The target is large ribosomal subunit protein uL18.

Target sequence: MSITTPEQRRLKRRRRVRAKVRGTAERPRISVFRSNRGIAAQLVDDDAGRTLAAVQWTEPELRELKKAEQSTKAGELLAQRAKAAGIERAVFDRGGYQYHGRVKAFADGVREGGIAV

Starting antibody Fv, with heavy (HC) and light (LC) chains each numbered sequentially: VH: EVQLVQSGAEVKKPGSSVKVSCKASGGSFRDSRISWVRQAPGQGLEWMGAIVIYFDKANYAQKFQGRVTITADESTSTAYMELSSLRSEDTAVYYCARGLIFALYLDYWGQGTLVTVSS VL: NFMLTQPHSVSESPGKTVTISCTRSSGSITYTGVQWYQQRPGSAPTTVIYENSKRASGVPDRFSGSIDSSSNSASLTISGLKTEDEADYYCQSFDGSTKSFIFGGGTKLTVL

Backbone model:
């Protein structure tokens, strides 16, 4: 396949970012995925190869919110789940997306929820 | 399916301590938060504290800070709650309850352990 | 910690619908979600609703949960009431600032 799609270009950027960002149990990685329909994220311990927490825009408390509010609330919800697991800090992996718009709103929500990023 | 089986009923004198066990089977013990919830006769549910097994880290409700210790043994998939300096007001049914470490809810409950504190 | 306030008791006839409220004292009820637990006399609690409106496995669809942000409250609604629904019901939410699970005071449901 010689034609690169927008999703294939994002995946290439994502692999590059992953090379520089690694999560641990004490400071897991927040992995972000954004689609036209919403935002999703995982809290990952790369050393153990485990997802510790996740959030999806399709969740009942999120899916009826307006777009900007949804991203912020998703970040806050992930932060609350992280705190329930005993996590106080994380490293942000924007998944090859630009740090703007919904991705930024999500990250702001994580910080507002009390996780040091 | 996760099951939580607790140790049997105990009768204790004031001033002593009690240690209740909660053995988990099914699911992933390492990925669990084990909470302890008590219920005095005729009263509601009262959260005492929890341990996050993955991090071996416990936290406690302020009311019980200094009197309760929550521990776990991953090799036996068993959590423990020890309550010290017992008083008659500590007479209650003590439940363990599980959630996945990222869940903000409890999905499975033990059968309860009656602890009676009397002279 | 915030408080969750429930009515002490409610009663209703078999076949009817009852709603049990759960009001949060400070901070938004929508922030961390609300759970509902059922406790029949002499038994351990069981989870019936989690994450506001999701039914636990094996829970009949006549049990439903909802959130009302304007009143800062959650509701458990039981339609088609049966005598086996007679139980104590507790709401619960998470307080991230203290990492604590907060229970409401409980509601005794009587089916007459």
């Amino acid at each position: 396949m010689s034609i690169t799609t927008p999703e294939q270009r994002r995946l290439k950027r994502r692999r590059r970012v992953r090379a520089k960002v690694r999560g641990t149990a004490e400071r897991p990685r927040i992995s972000v995925f954004r689609s036209n329909r919403g935002i999703a994220a995982q809290l990952v311990d790369d050393d153990a190869g485990r997802t510790l927490a996740a959030v999806q825009w399709t969740e009942p408390e999120l899916r009826e919110l307006k777009k900007a509010e949804q991203s912020t609330k998703a970040g806050e919800l992930l932060a609350q789940r992280a705190k329930a697991a005993g996590i106080e800090r994380a490293v942000f992996d924007r998944g090859g997306y630009q740090y703007h718009g919904r991705v930024k709103a999500f990250a702001d929500g994580v910080r507002e929820g009390g996780i040091a990023v | 399916e996760v099951q939580l089986v607790q140790s049997g009923a105990e009768v204790k004198k004031p001033g002593s301590s009690v240690k209740v066990s909660c053995k988990a089977s099914g699911g992933s013990f390492r990925d669990s938060r084990i909470s302890w919830v008590r219920q005095a006769p005729g009263q509601g549910l009262e959260w005492m504290g929890a341990i996050v097994i993955y991090f071996d880290k416990a936290n406690y409700a302020q009311k019980f800070q200094g009197r309760v210790t929550i521990t776990a043994d991953e090799s036996t998939s068993t959590a423990y709650m020890e309550l010290s300096s017992l008083r008659s007001e500590d007479t209650a049914v003590y439940y363990c309850a599980r959630g996945l470490i990222f869940a903000l809810y409890l999905d499975y409950w033990g059968q309860g352990t009656l602890v009676t504190v009397s002279s | 910690n915030f408080m969750l306030t429930q009515p002490h008791s409610v009663s209703e006839s078999p076949g009817k619908t009852v709603t049990i409220s759960c009001t949060r004292s400070s901070g938004s009820i929508t922030y961390t979600g609300v759970q509902w637990y059922q406790q029949r006399p002499g038994s351990a609690p069981t989870t019936v609703i989690y994450e506001n409106s999701k039914r636990a496995s094996g829970v009949p669809d006549r049990f439903s949960g909802s959130i009302d942000s304007s009143s800062n409250s959650a509701s458990l609604t039981i339609s088609g009431l049966k005598t086996e629904d007679e139980a104590d019901y507790y709401c619960q939410s998470f307080d991230g600032s203290t990492k604590s699970f907060i229970f409401g005071g409980g509601t005794k449901l009587t089916v007459l």

All structures and binding effects described here come from computational prediction, not from laboratory measurement.

## LC G96H

Which is predicted to bind more tightly, the LC G96H mutant or the starting design?

The starting design, by a wide margin. In CDR-L3, the backbone of LC G96 hydrogen-bonds to target K83, but with histidine there the antibody cannot be placed reliably on the target. Glycine may allow a close approach or a backbone shape that histidine cannot.

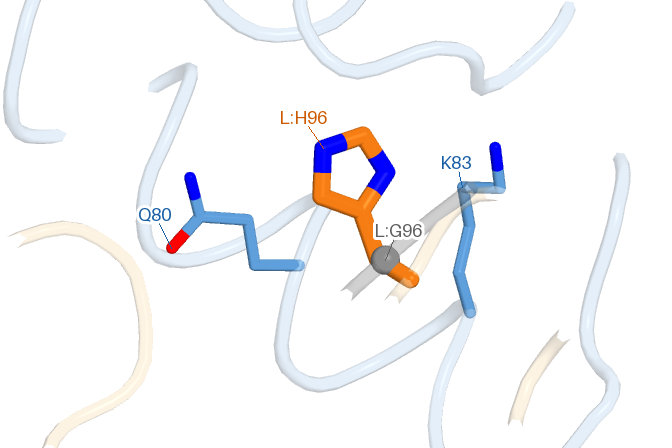
LC G96H, with the old residue in gray, the new in orange, and target Q80 and K83 in blue. These views use one predicted model apiece and draw its polar contacts as dashes; the description keeps to bonds found in a majority of the models.

## HC R33L

Should HC R33L count as a predicted gain in binding?

No, it is a large predicted loss. HC R33 in CDR-H1 rests against target A84 and hydrogen-bonds to its backbone. Leucine's side chain cannot donate that bond, which may be why the mutant has no dependable binding arrangement.

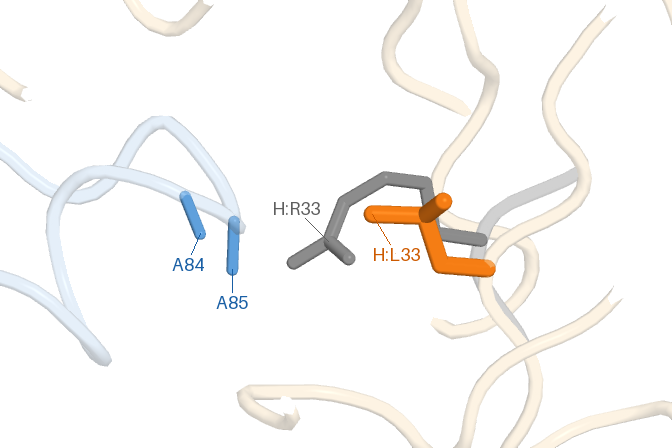
HC R33L beside target A84 and A85.

## LC S53T

Does LC S53T strengthen the antibody's modelled hold?

No, predicted binding stays roughly where it was. Neither serine nor threonine at this CDR-L2 position keeps contact with the target, so the extra methyl group seems to have nothing to engage.

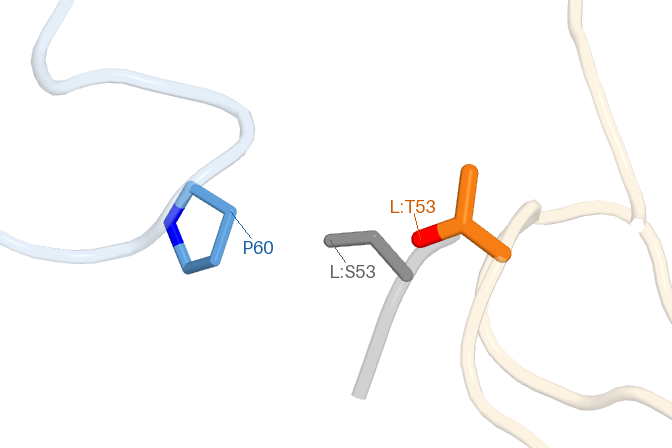
LC S53T with target P60.

## LC E51N

Is LC E51N predicted to strengthen or weaken binding?

Neither, and the starting design remains the best so far. In CDR-L2, the glutamate grazes target R81, whereas the neutral asparagine grazes target E61. A backbone hydrogen bond also appears between LC T30 and target K73, without evident benefit.

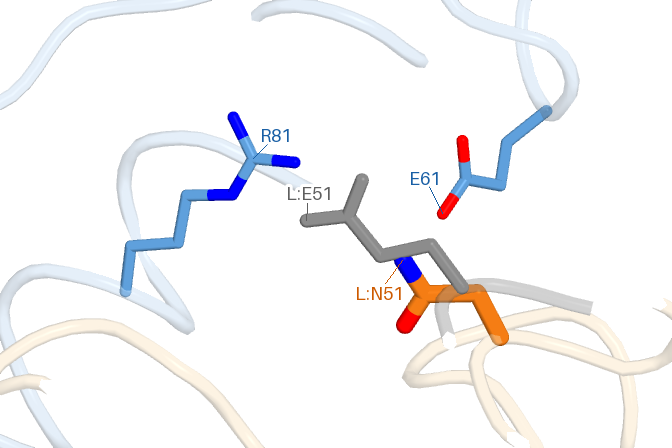
LC E51N with target E61 and R81.

## LC Y31L

Is the antibody expected to bind better with LC Y31L?

Yes, and the swap is carried forward. The CDR-L1 tyrosine only brushes target E76, L77, Q80 and E112, while leucine settles against the helix at E76, L77 and Q80. LC K99 also gains contact with target K83. A compact, branched hydrophobic side chain probably fits this helical surface better than a long, flat one.

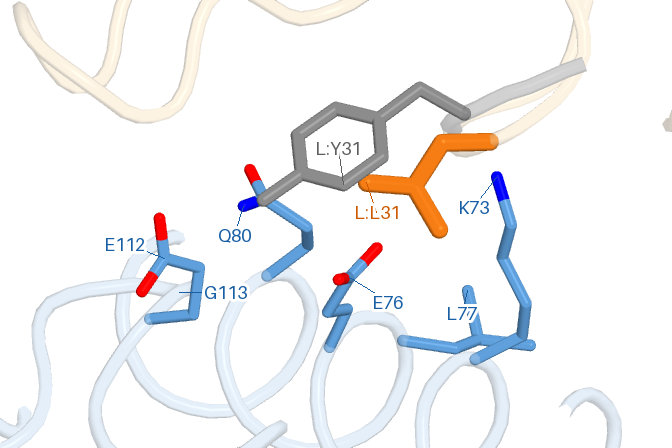
LC Y31L with target residues including E76, L77, Q80 and E112.

## LC K99Q

Could LC K99Q give a tighter predicted hold?

No, the computed hold resembles that of the best design so far, so lysine stays. LC K99 in CDR-L3 lies against target K83 and forms a salt bridge with target E88. Glutamine keeps the first contact and loses the second, suggesting that the charge pair adds little, as is common when water competes for the charges.

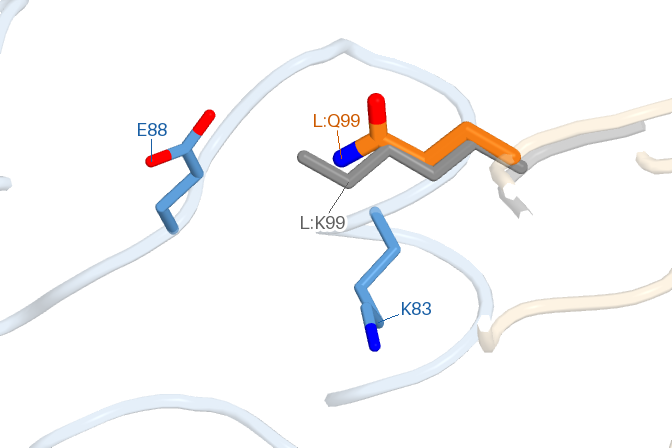
LC K99Q beside target K83 and E88.

## LC G96D

Between the LC G96D mutant and the best design so far, which is modelled to bind more tightly?

The best design so far, and the gap is large. With glycine, the CDR-L3 backbone hydrogen-bonds to target K83; with aspartate, no trustworthy complex emerges. Since histidine fares similarly, losing glycine is a likelier cause than adding negative charge.

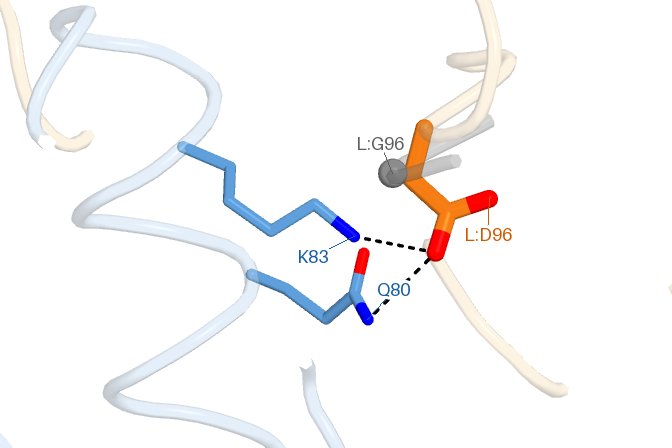
LC G96D with target Q80 and K83.

## HC F102V

Is HC F102V a predicted gain-of-binding swap?

No, it comes out neutral and is not kept. HC F102 in CDR-H3 contacts target L52 and A53 on a strand and R81 on a helix. Valine retains only the strand contacts, and LC F94 loses contact with target K83. The aromatic ring appears dispensable here.

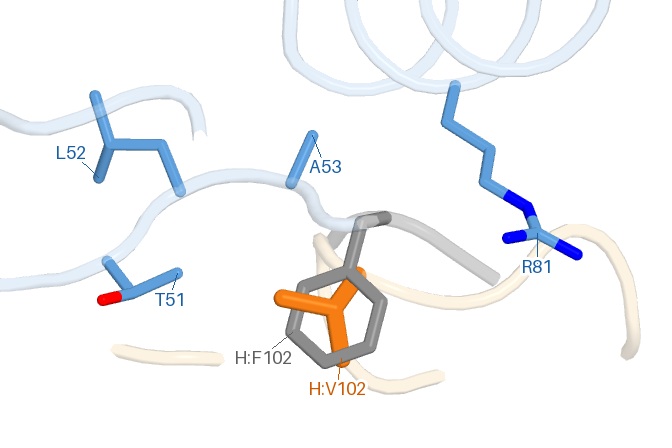
HC F102V with target T51, L52, A53 and R81.

## HC F55V

Does HC F55V strengthen the computed grip on the target?

Yes, predicted binding strengthens, and the swap joins LC Y31L. The CDR-H2 phenylalanine presses against target A25, L52, A85 and I87, whereas valine merely skims A25, A85 and G86. Meanwhile, HC Y54 gains packing against target D45. The smaller side chain may let its neighbor sit better, though its own reduced contacts do not explain the gain.

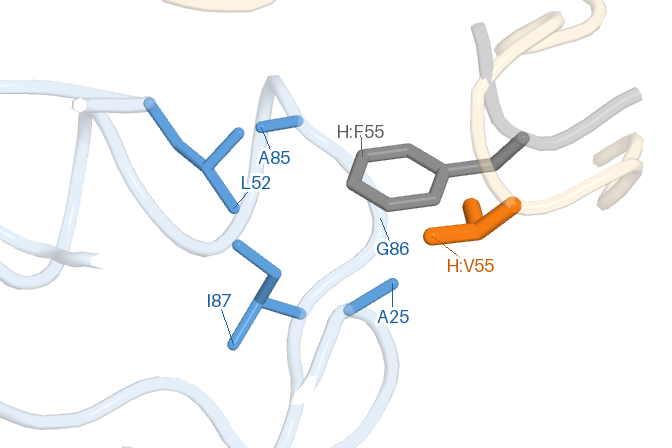
HC F55V with target A25, L52, A85, G86 and I87.

## LC T32F

Is LC T32F expected to make binding stronger or weaker?

Much weaker, in the prediction, than in the best design so far. LC T32 in CDR-L1 sits against target Q80, and phenylalanine leaves the antibody's placement uncertain. A spot that suits a small threonine probably lacks room for a ring.

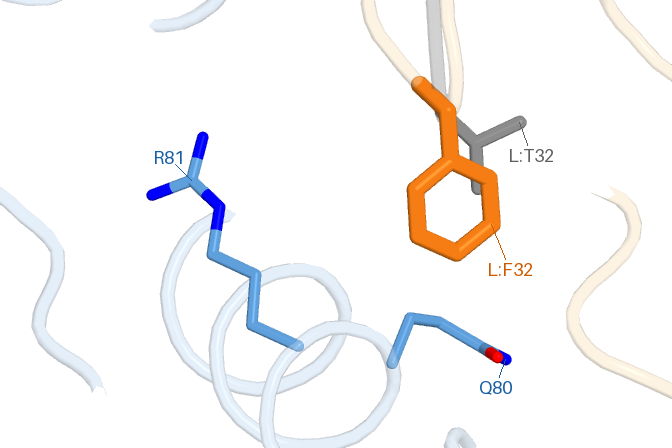
LC T32F beside target Q80 and R81.

## HC L104N

Does the modelled antibody bind better with HC L104N?

No, it is predicted to bind far worse than the best design so far. HC L104 in CDR-H3 leans on target Q80, while the asparagine mutant yields no convincing complex. The two side chains are similar in size, so the loss of hydrophobic character is the likely problem.

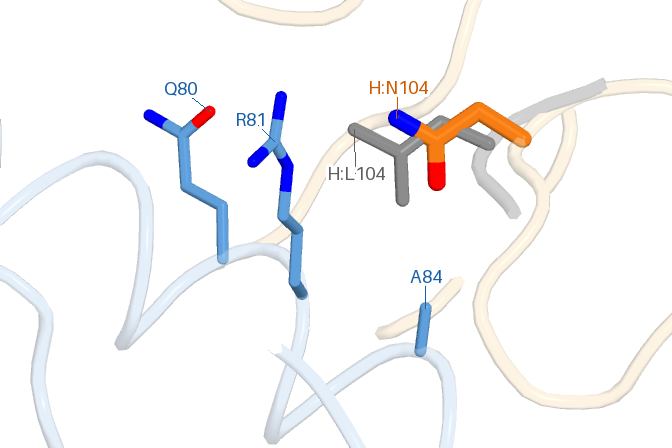
HC L104N with target Q80, R81 and A84.

## HC L104F

Could HC L104F tighten the predicted hold?

Yes, it does, and the swap is kept alongside LC Y31L and HC F55V. Where leucine reaches only target Q80, phenylalanine spreads across L77, Q80, R81 and A84. The ring presumably covers the nonpolar parts of this helix face well enough to offset HC F102 losing contact with target L52.

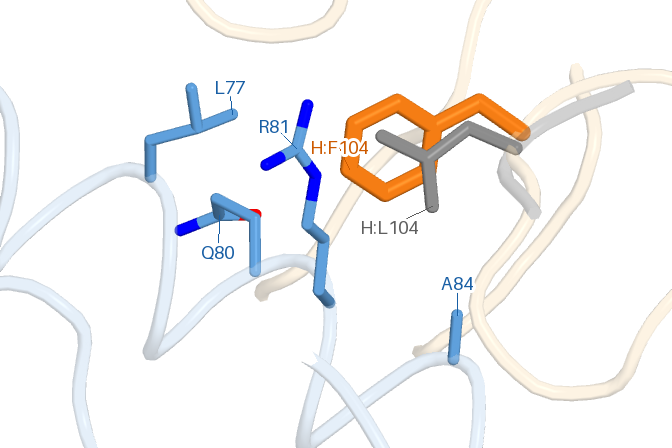
HC L104F with target L77, Q80, R81 and A84.

## HC F102E

Compare the HC F102E mutant with the best design so far: which has the tighter predicted binding?

The mutant, which becomes the best design so far. By now HC F102 rests only on target A53, and glutamate does the same, so the contacts do not explain the gain. A negative charge might suit the neighborhood of target R81, but no salt bridge is seen.

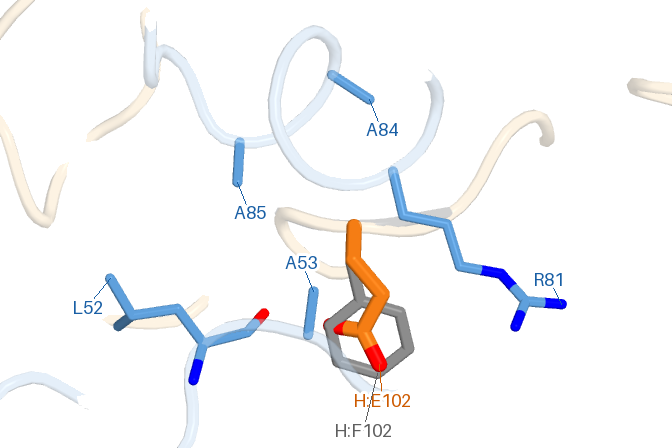
HC F102E with target L52, A53, R81, A84 and A85.

## LC G96R

Should LC G96R be considered a predicted gain in binding?

No, computed binding falls sharply, and glycine stays. Its backbone hydrogen bond to target K83 gives way to a complex too uncertain to interpret. Histidine, aspartate and arginine differ in charge yet all do badly, which points to a need for glycine's small size or flexibility.

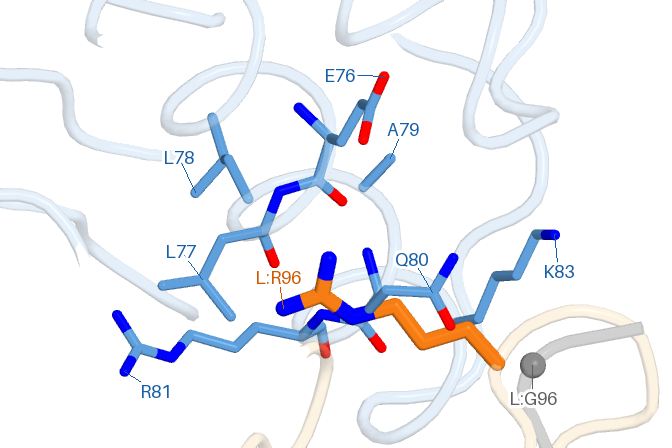
LC G96R laid onto the earlier design's pose, with target E76 through R81 and K83.

## What uL18 wants from a binder

The best design overall carries LC Y31L, HC F55V, HC L104F and HC F102E. Its interface is modelled with confidence, and it is predicted to bind far better than the starting design.

Its sequence: VH: EVQLVQSGAEVKKPGSSVKVSCKASGGSFRDSRISWVRQAPGQGLEWMGAIVIYVDKANYAQKFQGRVTITADESTSTAYMELSSLRSEDTAVYYCARGLIEAFYLDYWGQGTLVTVSS VL: NFMLTQPHSVSESPGKTVTISCTRSSGSITLTGVQWYQQRPGSAPTTVIYENSKRASGVPDRFSGSIDSSSNSASLTISGLKTEDEADYYCQSFDGSTKSFIFGGGTKLTVL

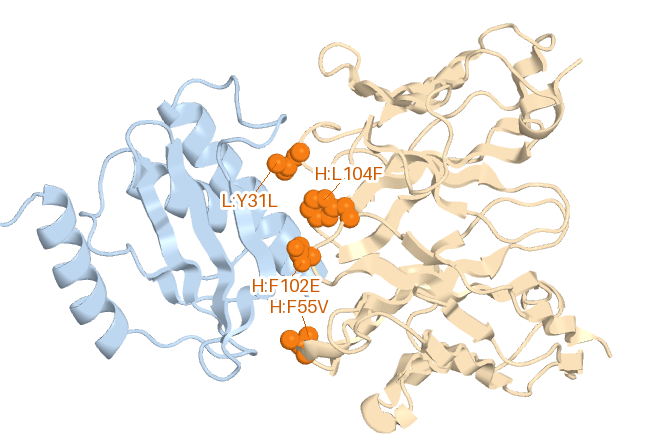
The whole final complex, with the target pale blue, the binder pale orange, and side chains that differ from the start as orange spheres.

The predictions favor well-fitted hydrophobic side chains along the target helix from E76 to A85: leucine at LC 31 and phenylalanine at HC 104, accompanied by LC F94, HC V52 and HC I101. Beside the helix, HC Y54 hydrogen-bonds to target D45 and HC D31 pairs with target R50, although no mutant tests either.

Bulk is not favored everywhere. Valine does better than phenylalanine at HC 55, as does glutamate at HC 102. The salt bridge from LC K99 appears optional, and the swaps tried at LC 51 and LC 53 make little difference.

The predictions argue against a large ring in place of the small LC T32, a polar amide at HC 104, and leucine in place of HC R33, even though that arginine is not among the final design's contacts. Most consistently, they favor keeping glycine at LC 96, where the backbone meets target K83.